The target is a cyanophage baseplate Pam3 plug gp18 domain-containing protein from Sutterella, or possibly one domain of it: MIRIPLQTLPNQEFSIVLDGQNCVINLRQMGGFLYLTLTADEVKICDSHVCRTMSPIPVWNTPDFAGRLFFLDSGGKSASPQYDALGDRFTLNYATEEEWRALTA

The starting binder is a nanobody of 125 residues: EVQLVESGGGLVQPGGSLRLSCAASGVTSDIPLQGWFRQAPGKGREFVATHPNLFGYLRTNYADSVKGRFTISRDNAGNSVYLQMNSLRAEDTAVYYCLFLGWRDYPGSGSSDYWGQGTQVTVSS

The predicted pose of the binder on its target:
Amino acid sequence: MIRIPLQTLPNQEFSIVLDGQNCVINLRQMGGFLYLTLTADEVKICDSHVCRTMSPIPVWNTPDFAGRLFFLDSGGKSASPQYDALGDRFTLNYATEEEWRALTA
Amino acid sequence: EVQLVESGGGLVQPGGSLRLSCAASGVTSDIPLQGWFRQAPGKGREFVATHPNLFGYLRTNYADSVKGRFTISRDNAGNSVYLQMNSLRAEDTAVYYCLFLGWRDYPGSGSSDYWGQGTQVTVSS
């Protein structure tokens, strides 16, 4: 699995290669919610998905994205990810579909 | 490099018990998942039990065929994982493999799943 480095910013966008796919991840804080947009190989996988801890992104397996993104709260409190603790308390992680199935068996 | 060594396999009668151990060396970071898989002769590798270590979000999982009979556990340091096998049956006969699923340093740095060499469990009268 991969821990994706994040900046502690209310808005950020970056490119990353995940399992051979060229992905663009956009994170945007709006009020009390963090939203994620994922594009993989120029295909939009999700648009403004509300981020929760241990919630898979995408929710369902798709041939257009090989795996799942998911947030963790390293404080163990199942709090919703917030911009002011990204990359520290709140980590964004990537699992391949095989890794995700092993985690959630 | 992470290396895993299983032990505790052997020959046991039906209804007996065994305790498998998996010792890791070269572990340099936290391990988000540890588990046990098995492979019977002429069959694919199958899931037995998993112990996720993701801040309590996920719980231990068991294959239906072993639920209530097998218990996965680990030491506090996370360098060893165990499988307590009770009420053993002939169909539990297999090579048992431990799995550590770790973190990759880079997206392209290859796999972070580590497997042991396996330990044979034979349940026979």
């Amino acid at each position: 699995m991969i821990r994706i480095p994040l900046q502690t910013l209310p808005n950020q966008e970056f490119s990353i290669v995940l399992d051979g796919q060229n992905c663009v991840i956009n994170l945007r804080q709006m009020g009390g919610f963090l939203y994620l947009t994922l594009t993989a190989d120029e295909v939009k996988i999700c648009d403004s998905h509300v981020c929760r801890t241990m919630s898979p992104i995408p929710v369902w397996n798709t041939p257009d994205f090989a795996g799942r993104l998911f947030f963790l709260d390293s404080g163990g409190k199942s709090a919703s990810p917030q911009y002011d603790a990204l990359g520290d308390r709140f980590t964004l992680n990537y699992a391949t579909e095989e890794e995700w199935r092993a985690l959630t068996a | 490099e992470v290396q895993l060594v299983e032990s505790g396999g052997g020959l046991v009668q039906p209804g007996g018990s065994l305790r498998l151990s998996c010792a890791a060396s070269g572990v340099t970071s936290d391990i988000p998942l540890q588990g046990w898989f098995r492979q019977a002769p002429g069959k694919g590798r199958e899931f037995v039990a998993t112990h996720p270590n993701l801040f309590g979000y996920l719980r231990t999982n068991y294959a239906d065929s072993v639920k209530g009979r097998f218990t996965i556990s680990r030491d506090n340091a996370g360098n060893s994982v165990y499988l307590q096998m009770n009420s053993l049956r002939a169909e539990d006969t297999a090579v048992y493999y431990c799995l550590f699923l770790g973190w990759r340093d880079y997206p392209g740095s290859g796999s972070s799943d580590y497997w042991g060499q396996g330990t044979q469990v034979t349940v026979s009268s």

Numbering is sequential along each chain, with no antibody scheme applied. The site brings together the target's N-terminus (Met1, Ile2, Arg3), a patch around Met54, Leu72 and Ser74, and the C-terminal helix carrying Glu99, Ala102 and Leu103. The binder's CDR3 runs along the N-terminus and hydrogen-bonds to the backbone of target Met1, CDR2 covers the patch, and CDR1 reaches both Met1 and the helix. All the structures and changes in binding here come from computation, not from measurement. Each step is compared with the template, the best design up to that point.

The first step is L33P, in CDR1, and computed binding goes down sharply. Binder Leu33 packs against Ala102 and Leu103 of the target helix, whereas the proline variant finds no reliable binding pose. Proline shortens the side chain and restricts the backbone, and either effect could unseat the loop.

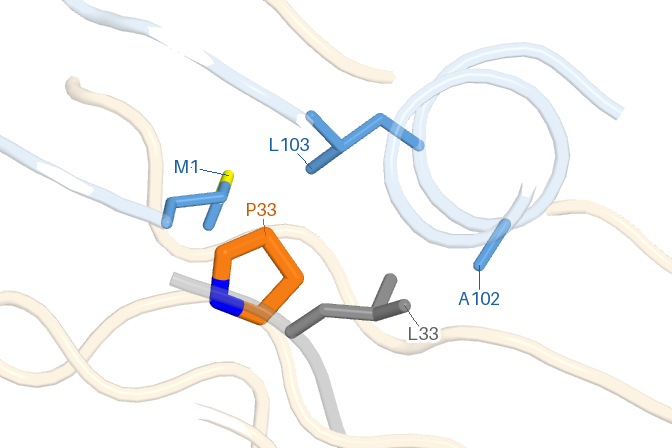
L33P beside target Met1, Ala102 and Leu103, with the old side chain in gray, the new one in orange and target residues in blue. Dashes in these pictures mark polar contacts in a single prediction; some don't hold up in repeat predictions, and the text doesn't count them.

L33I, at the same position, is expected to hurt. Isoleucine keeps target Leu103 but trades Ala102 for Met1, and binder Tyr57 loses its hydrogen bonds to the target backbone at Asp73 and Ser78. Since the two side chains are isomers, the cost probably lies in shape, with isoleucine branching closer to the backbone.

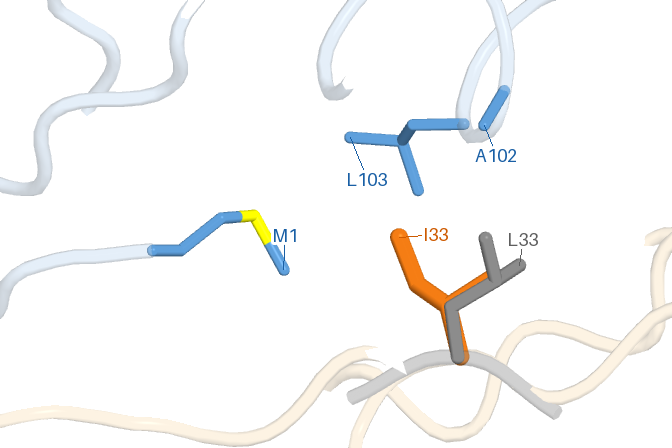
L33I with target Met1, Ala102 and Leu103.

With L58A in CDR2, computed binding stays about level. Binder Leu58 lies against target Met54 and Leu103, and alanine makes no lasting contact. Binder Tyr57 again loses its backbone hydrogen bonds, while binder Thr50 gains one to target Ala102. The leucine's packing appears dispensable, though the template retains it.

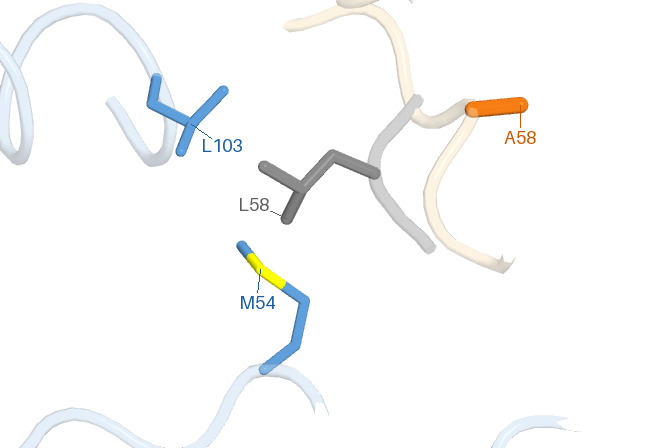
L58A with target Met54 and Leu103.

Next comes P32D in CDR1, which is expected to hurt badly. Binder Pro32 rests on target Met1, and with aspartate there the complex cannot be modelled with confidence. A carboxylate is a poor partner for a methionine side chain, and the loop may also miss the stiffness of proline.

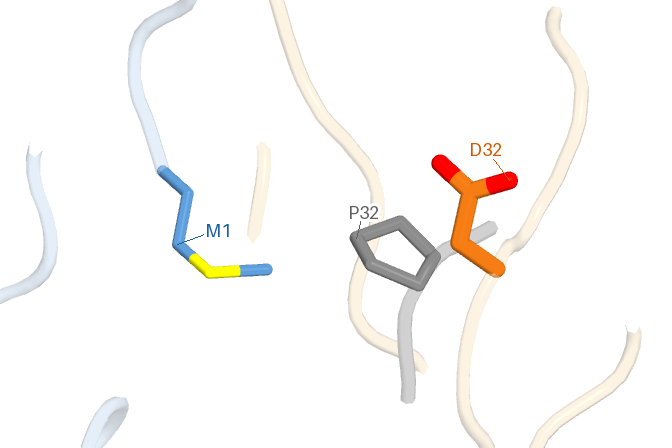
P32D with target Met1.

Q34M in CDR1 and P107Q in CDR3 arrive together, and computed binding goes up. Position 34 has no persistent target contact before or after, and Gln107 gives up the proline's packing on target Ile2 and Ile16. The gains lie elsewhere: binder Arg104 forms a backbone hydrogen bond with target Arg3, and binder Leu101 and Trp103 reach target Leu103 and Leu72, respectively. CDR3 may be settling differently, but neither replacement can be credited alone. Both enter the template.

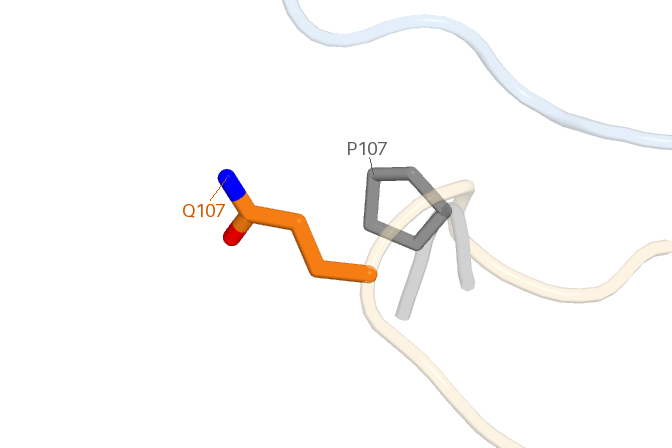
P107Q, with the old binder laid onto the new pose and no target residue near enough to draw.

F55H, in CDR2, also raises computed binding. In the current template the phenylalanine touches only target Ser74, while histidine touches both Ser74 and Leu72. A smaller, more polar ring plausibly suits this border between a serine and a hydrophobic residue. Further off, binder Arg104 exchanges its backbone bond to target Arg3 for a salt bridge with Asp19, and binder Tyr57 gains a hydrogen bond to target Thr53. His55 is carried forward.

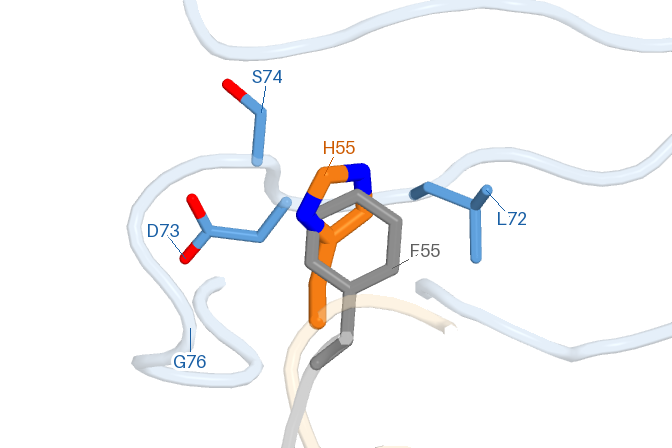
F55H with target Leu72, Asp73, Ser74 and Gly76.

The replacement W103L in CDR3 is expected to hurt. Leucine meets the same target residues as tryptophan, namely Met1, Ile2, Arg3 and Asn93, but presumably covers them less fully than the broad indole. Its neighbours in the loop pick up polar contacts with target Arg3, while binder Arg104 loses the salt bridge to Asp19.

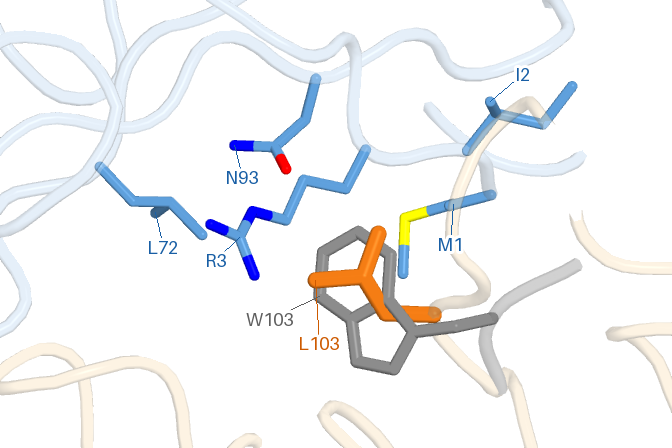
W103L with target Met1, Ile2, Arg3, Leu72 and Asn93.

Pairing P32R in CDR1 with L54Y in CDR2 sends computed binding far down. Binder Pro32 packs on target Met1, and binder Leu54 on target Met54, Leu72 and Leu103, but the double variant has no dependable pose. Both new side chains are larger and more polar, and either could disrupt this hydrophobic packing.

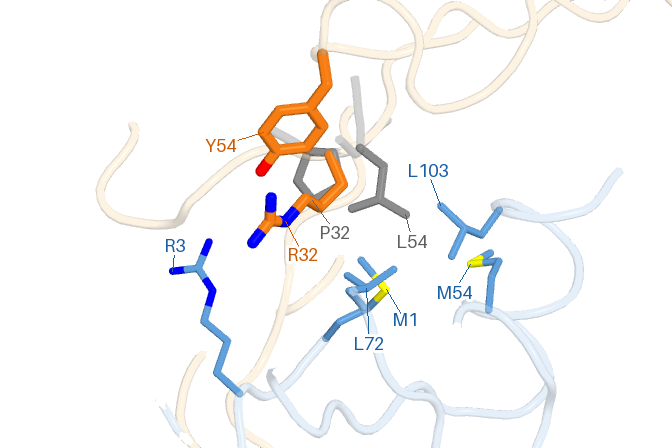
L54Y and P32R laid onto the earlier design's pose, with target Met1, Arg3, Met54, Leu72 and Leu103.

L54V together with L101M in CDR3 is likewise expected to hurt a great deal. Binder Val54 no longer holds any of the leucine's partners. Binder Met101 keeps target Met1, Glu99 and Leu103 and adds Ala102, and framework Phe37 and Phe47 come against the target helix, while binder Pro32 and His55 lose their contacts. The nanobody seems to tip toward the helix, though this step cannot say which replacement is responsible.

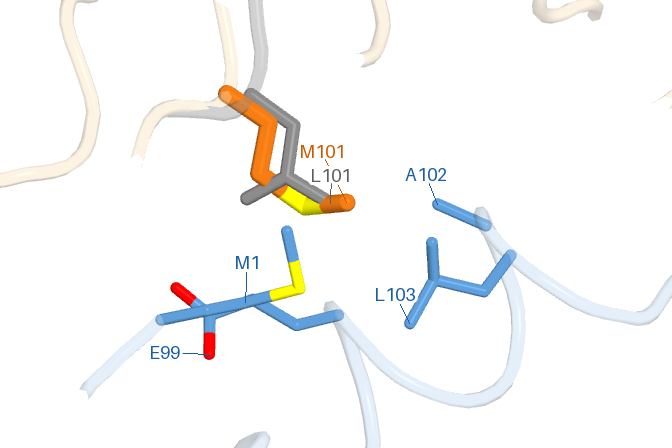
L101M with target Met1, Glu99, Ala102 and Leu103.

Computed binding goes down with Y57R in CDR2. The tyrosine packs on target Thr53, Met54, Leu72 and Ser78, and hydrogen-bonds to Thr53 and the Asp73 backbone. Arginine keeps only the contact with Met54. Its long, flexible chain is probably an incomplete substitute for a flat ring with a hydroxyl at its tip.

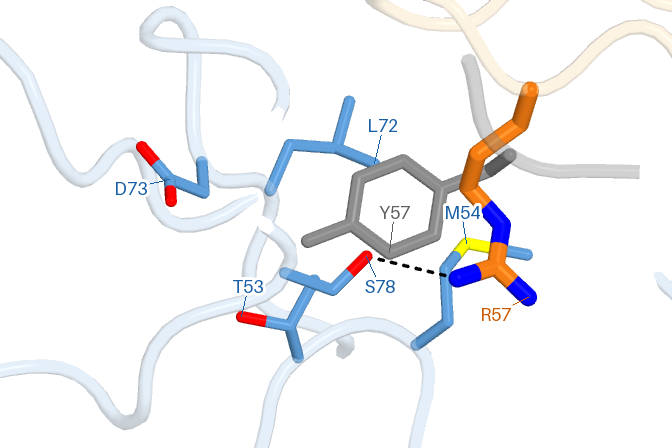
Y57R with target Thr53, Met54, Leu72, Asp73 and Ser78.

L33M combined with S112P in CDR3 brings a large drop in computed binding. Binder Met33 holds target Leu103 but not Ala102. Binder Ser112 hydrogen-bonds to the target's Met1 backbone and to Glu99, whereas proline, which cannot donate a hydrogen bond, only grazes them. Both replacements give something up, so the loss cannot be pinned on one.

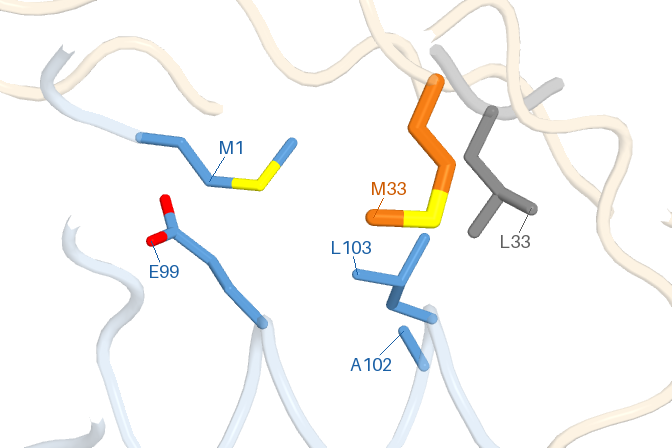
L33M with target Met1, Glu99, Ala102 and Leu103.

P32I is expected to hurt severely. Isoleucine still packs on target Met1, but binder Leu33 loses target Ala102, and binder Leu54 loses target Met54 and Leu72. Hydrophobic character alone is evidently not enough. Taken with the aspartate result, this suggests that the compact, rigid proline helps position the residues around it.

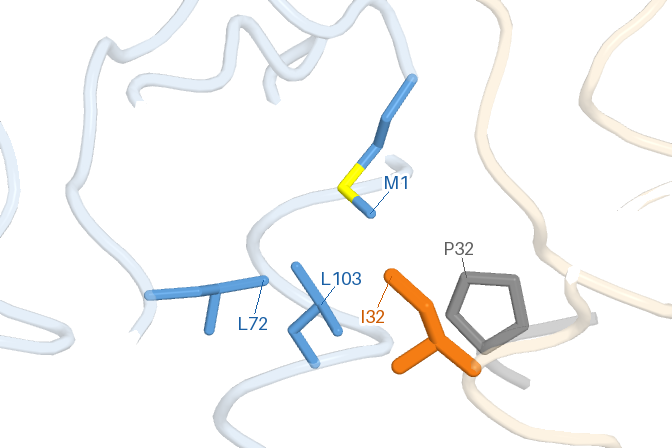
P32I with target Met1, Leu72 and Leu103.

With Y57D, computed binding falls steeply. Aspartate merely brushes target Ser78, losing the rest of the tyrosine's packing and its hydrogen bonds, and binder Leu54 and His55 lose contacts too. It may fare worse than arginine because it is too short to reach target Met54 and brings a negative charge toward target Asp73.

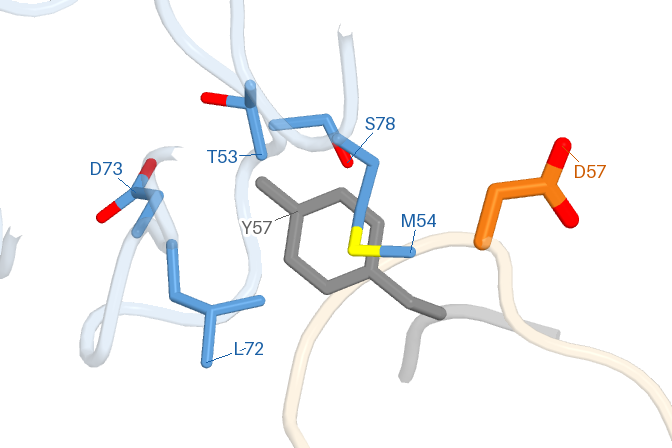
Y57D with target Thr53, Met54, Leu72, Asp73 and Ser78.

L101V, in CDR3, is expected to help. Valine keeps target Met1 and Glu99 and lets go of Leu103. Binder Thr50 now packs on target Ala102 and hydrogen-bonds to its backbone, and framework Asn61 bonds to the backbone of target Leu103, although binder Tyr57 loses its bonds to Thr53 and Asp73. The shorter side chain may let the end of the helix nestle closer to the nanobody. Val101 joins the template.

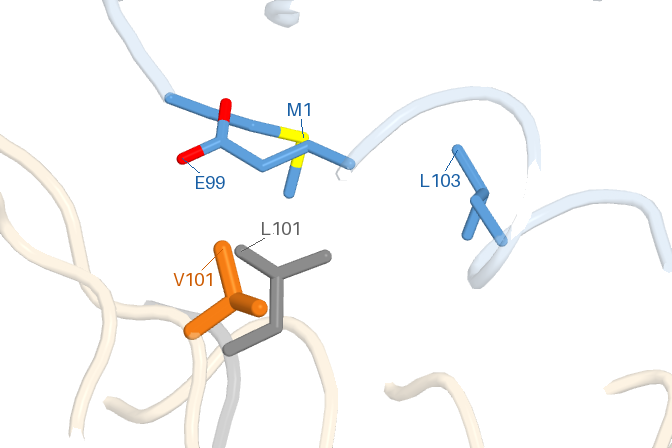
L101V with target Met1, Glu99 and Leu103.

T50V in CDR2 leaves computed binding essentially unchanged. Valine resembles threonine in shape but has no hydroxyl, and it packs on target Ala105 in place of the threonine's contacts with Ala102. Meanwhile binder Tyr57 recovers backbone hydrogen bonds to target Asp73 and Ser78. The threonine's hydrogen bond thus looks exchangeable, and the template stays as it is.

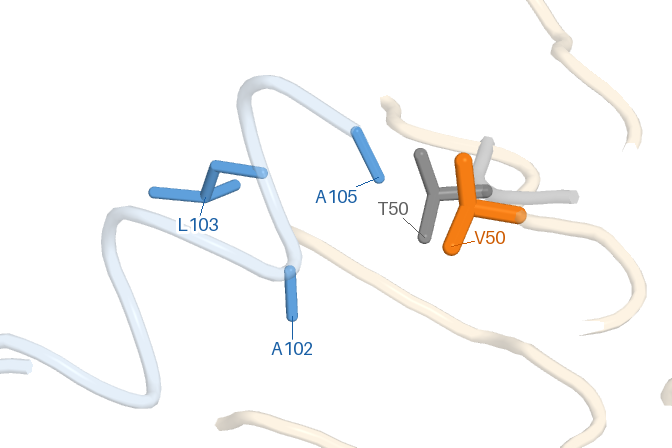
T50V with target Ala102, Leu103 and Ala105.

Under T50Y, computed binding goes down. Tyrosine packs on target Ala102 without the hydrogen bond, and binder Phe47, Asn61 and Val101 lose contacts with target Ala105, Leu103 and Met1, respectively. Because valine also lacks that bond and is tolerated, the ring's bulk is the likelier cause.

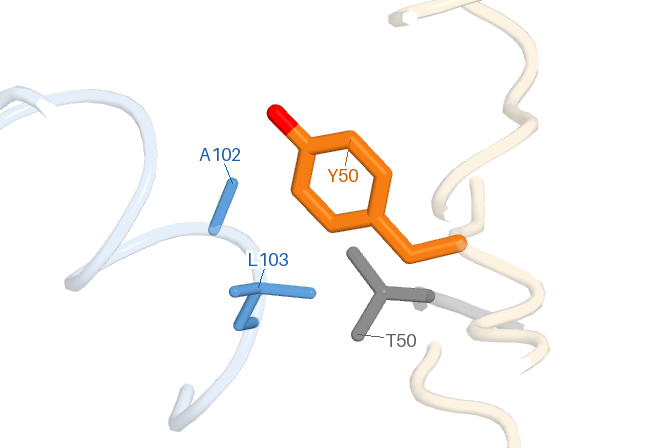
T50Y with target Ala102 and Leu103.

L33M, now made on its own, is expected to hurt. Methionine touches target Ala102 and Leu103 just as leucine does, so the contacts do not explain the result. The drop is milder than with S112P alongside, which hints that Ser112 matters as well, though the template has changed in between.

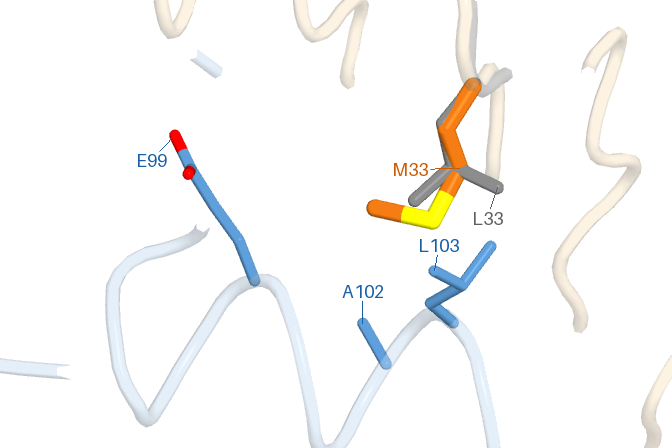
L33M with target Glu99, Ala102 and Leu103.

L54V by itself lowers computed binding. Binder Leu54 bridges target Leu72 and Leu103, while valine, a carbon shorter, reaches only Leu72. Together with the earlier loss of contact by Val54, this suggests that the position needs leucine's length to span the patch and the helix.

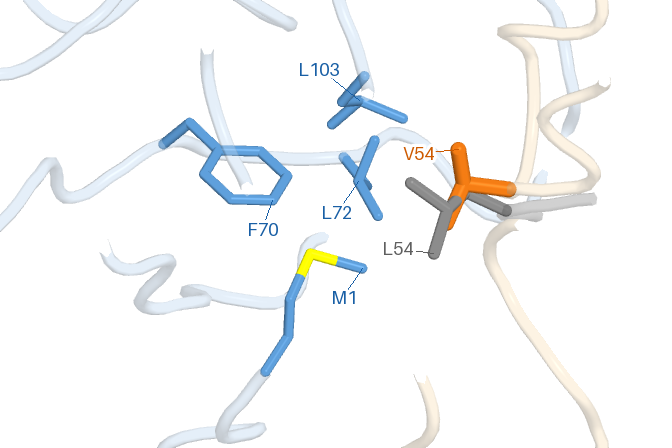
L54V with target Met1, Phe70, Leu72 and Leu103.

For L33Y, computed binding goes down by a wide margin. Tyrosine still packs on target Ala102 and Leu103, but binder Thr50 loses its hold on Ala102 and binder Asn61 its bond to Leu103, despite some gains for binder Leu54 and Tyr57 on the patch. The large ring probably nudges the helix away. Like the other replacements here, it points to a space closely fitted to leucine.

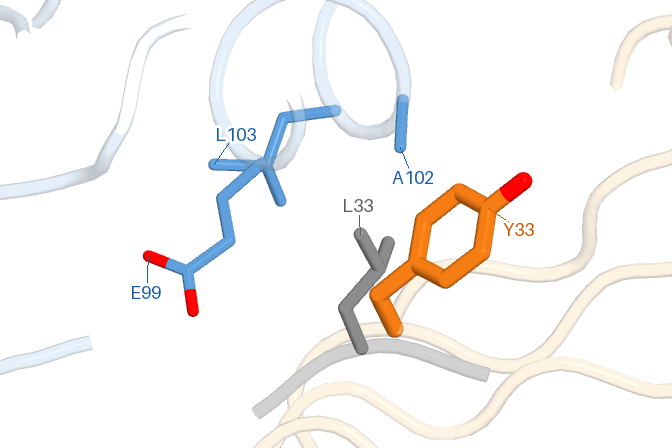
L33Y with target Glu99, Ala102 and Leu103.

The best design overall carries Q34M, F55H, L101V and P107Q. It is predicted to bind far better than the starting nanobody, and its interface is modelled with confidence. Its sequence is: EVQLVESGGGLVQPGGSLRLSCAASGVTSDIPLMGWFRQAPGKGREFVATHPNLHGYLRTNYADSVKGRFTISRDNAGNSVYLQMNSLRAEDTAVYYCLFVGWRDYQGSGSSDYWGQGTQVTVSS

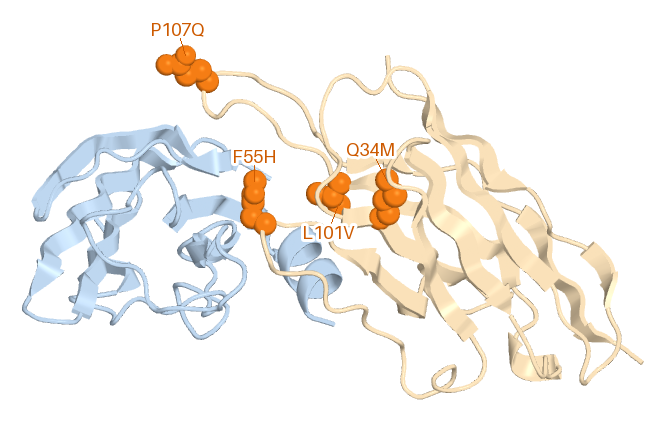
The whole final complex, with the target in pale blue, the binder in pale orange and the side chains that differ from the start as orange spheres.

On this target, the predictions favor closely fitted hydrophobic packing around Met1, Leu72, Ala102 and Leu103. The binder supplies it with Pro32 on Met1, Leu33 against the helix, and Leu54 between Leu72 and Leu103. Even conservative replacements at binder positions 33 and 54 lower computed binding. Near the helix, modest side chains are favored: valine at binder position 101, and threonine or valine at 50. On the patch, the models prefer histidine at binder position 55, beside target Ser74, and tyrosine at 57, against target Met54, though that tyrosine's hydrogen bonds come and go. Binder position 58 tolerates alanine.

Along the target's N-terminus, the favored CDR3 keeps the large ring of Trp103, with Tyr106 packing on target Ile2, Pro5 and Ile16. Binder Gly102, Arg104 and Ser112 hydrogen-bond to the Met1 backbone, and Arg104 pairs with target Asp19, although the value of these bonds is never tested in isolation. Met34 and Gln107 are favored as a pair, without steady contact of their own. The predictions argue against charged residues at binder positions 32 and 57, aromatic bulk at 33 and 50, a shorter side chain at 54, and proline at 33 or, less certainly, at 112.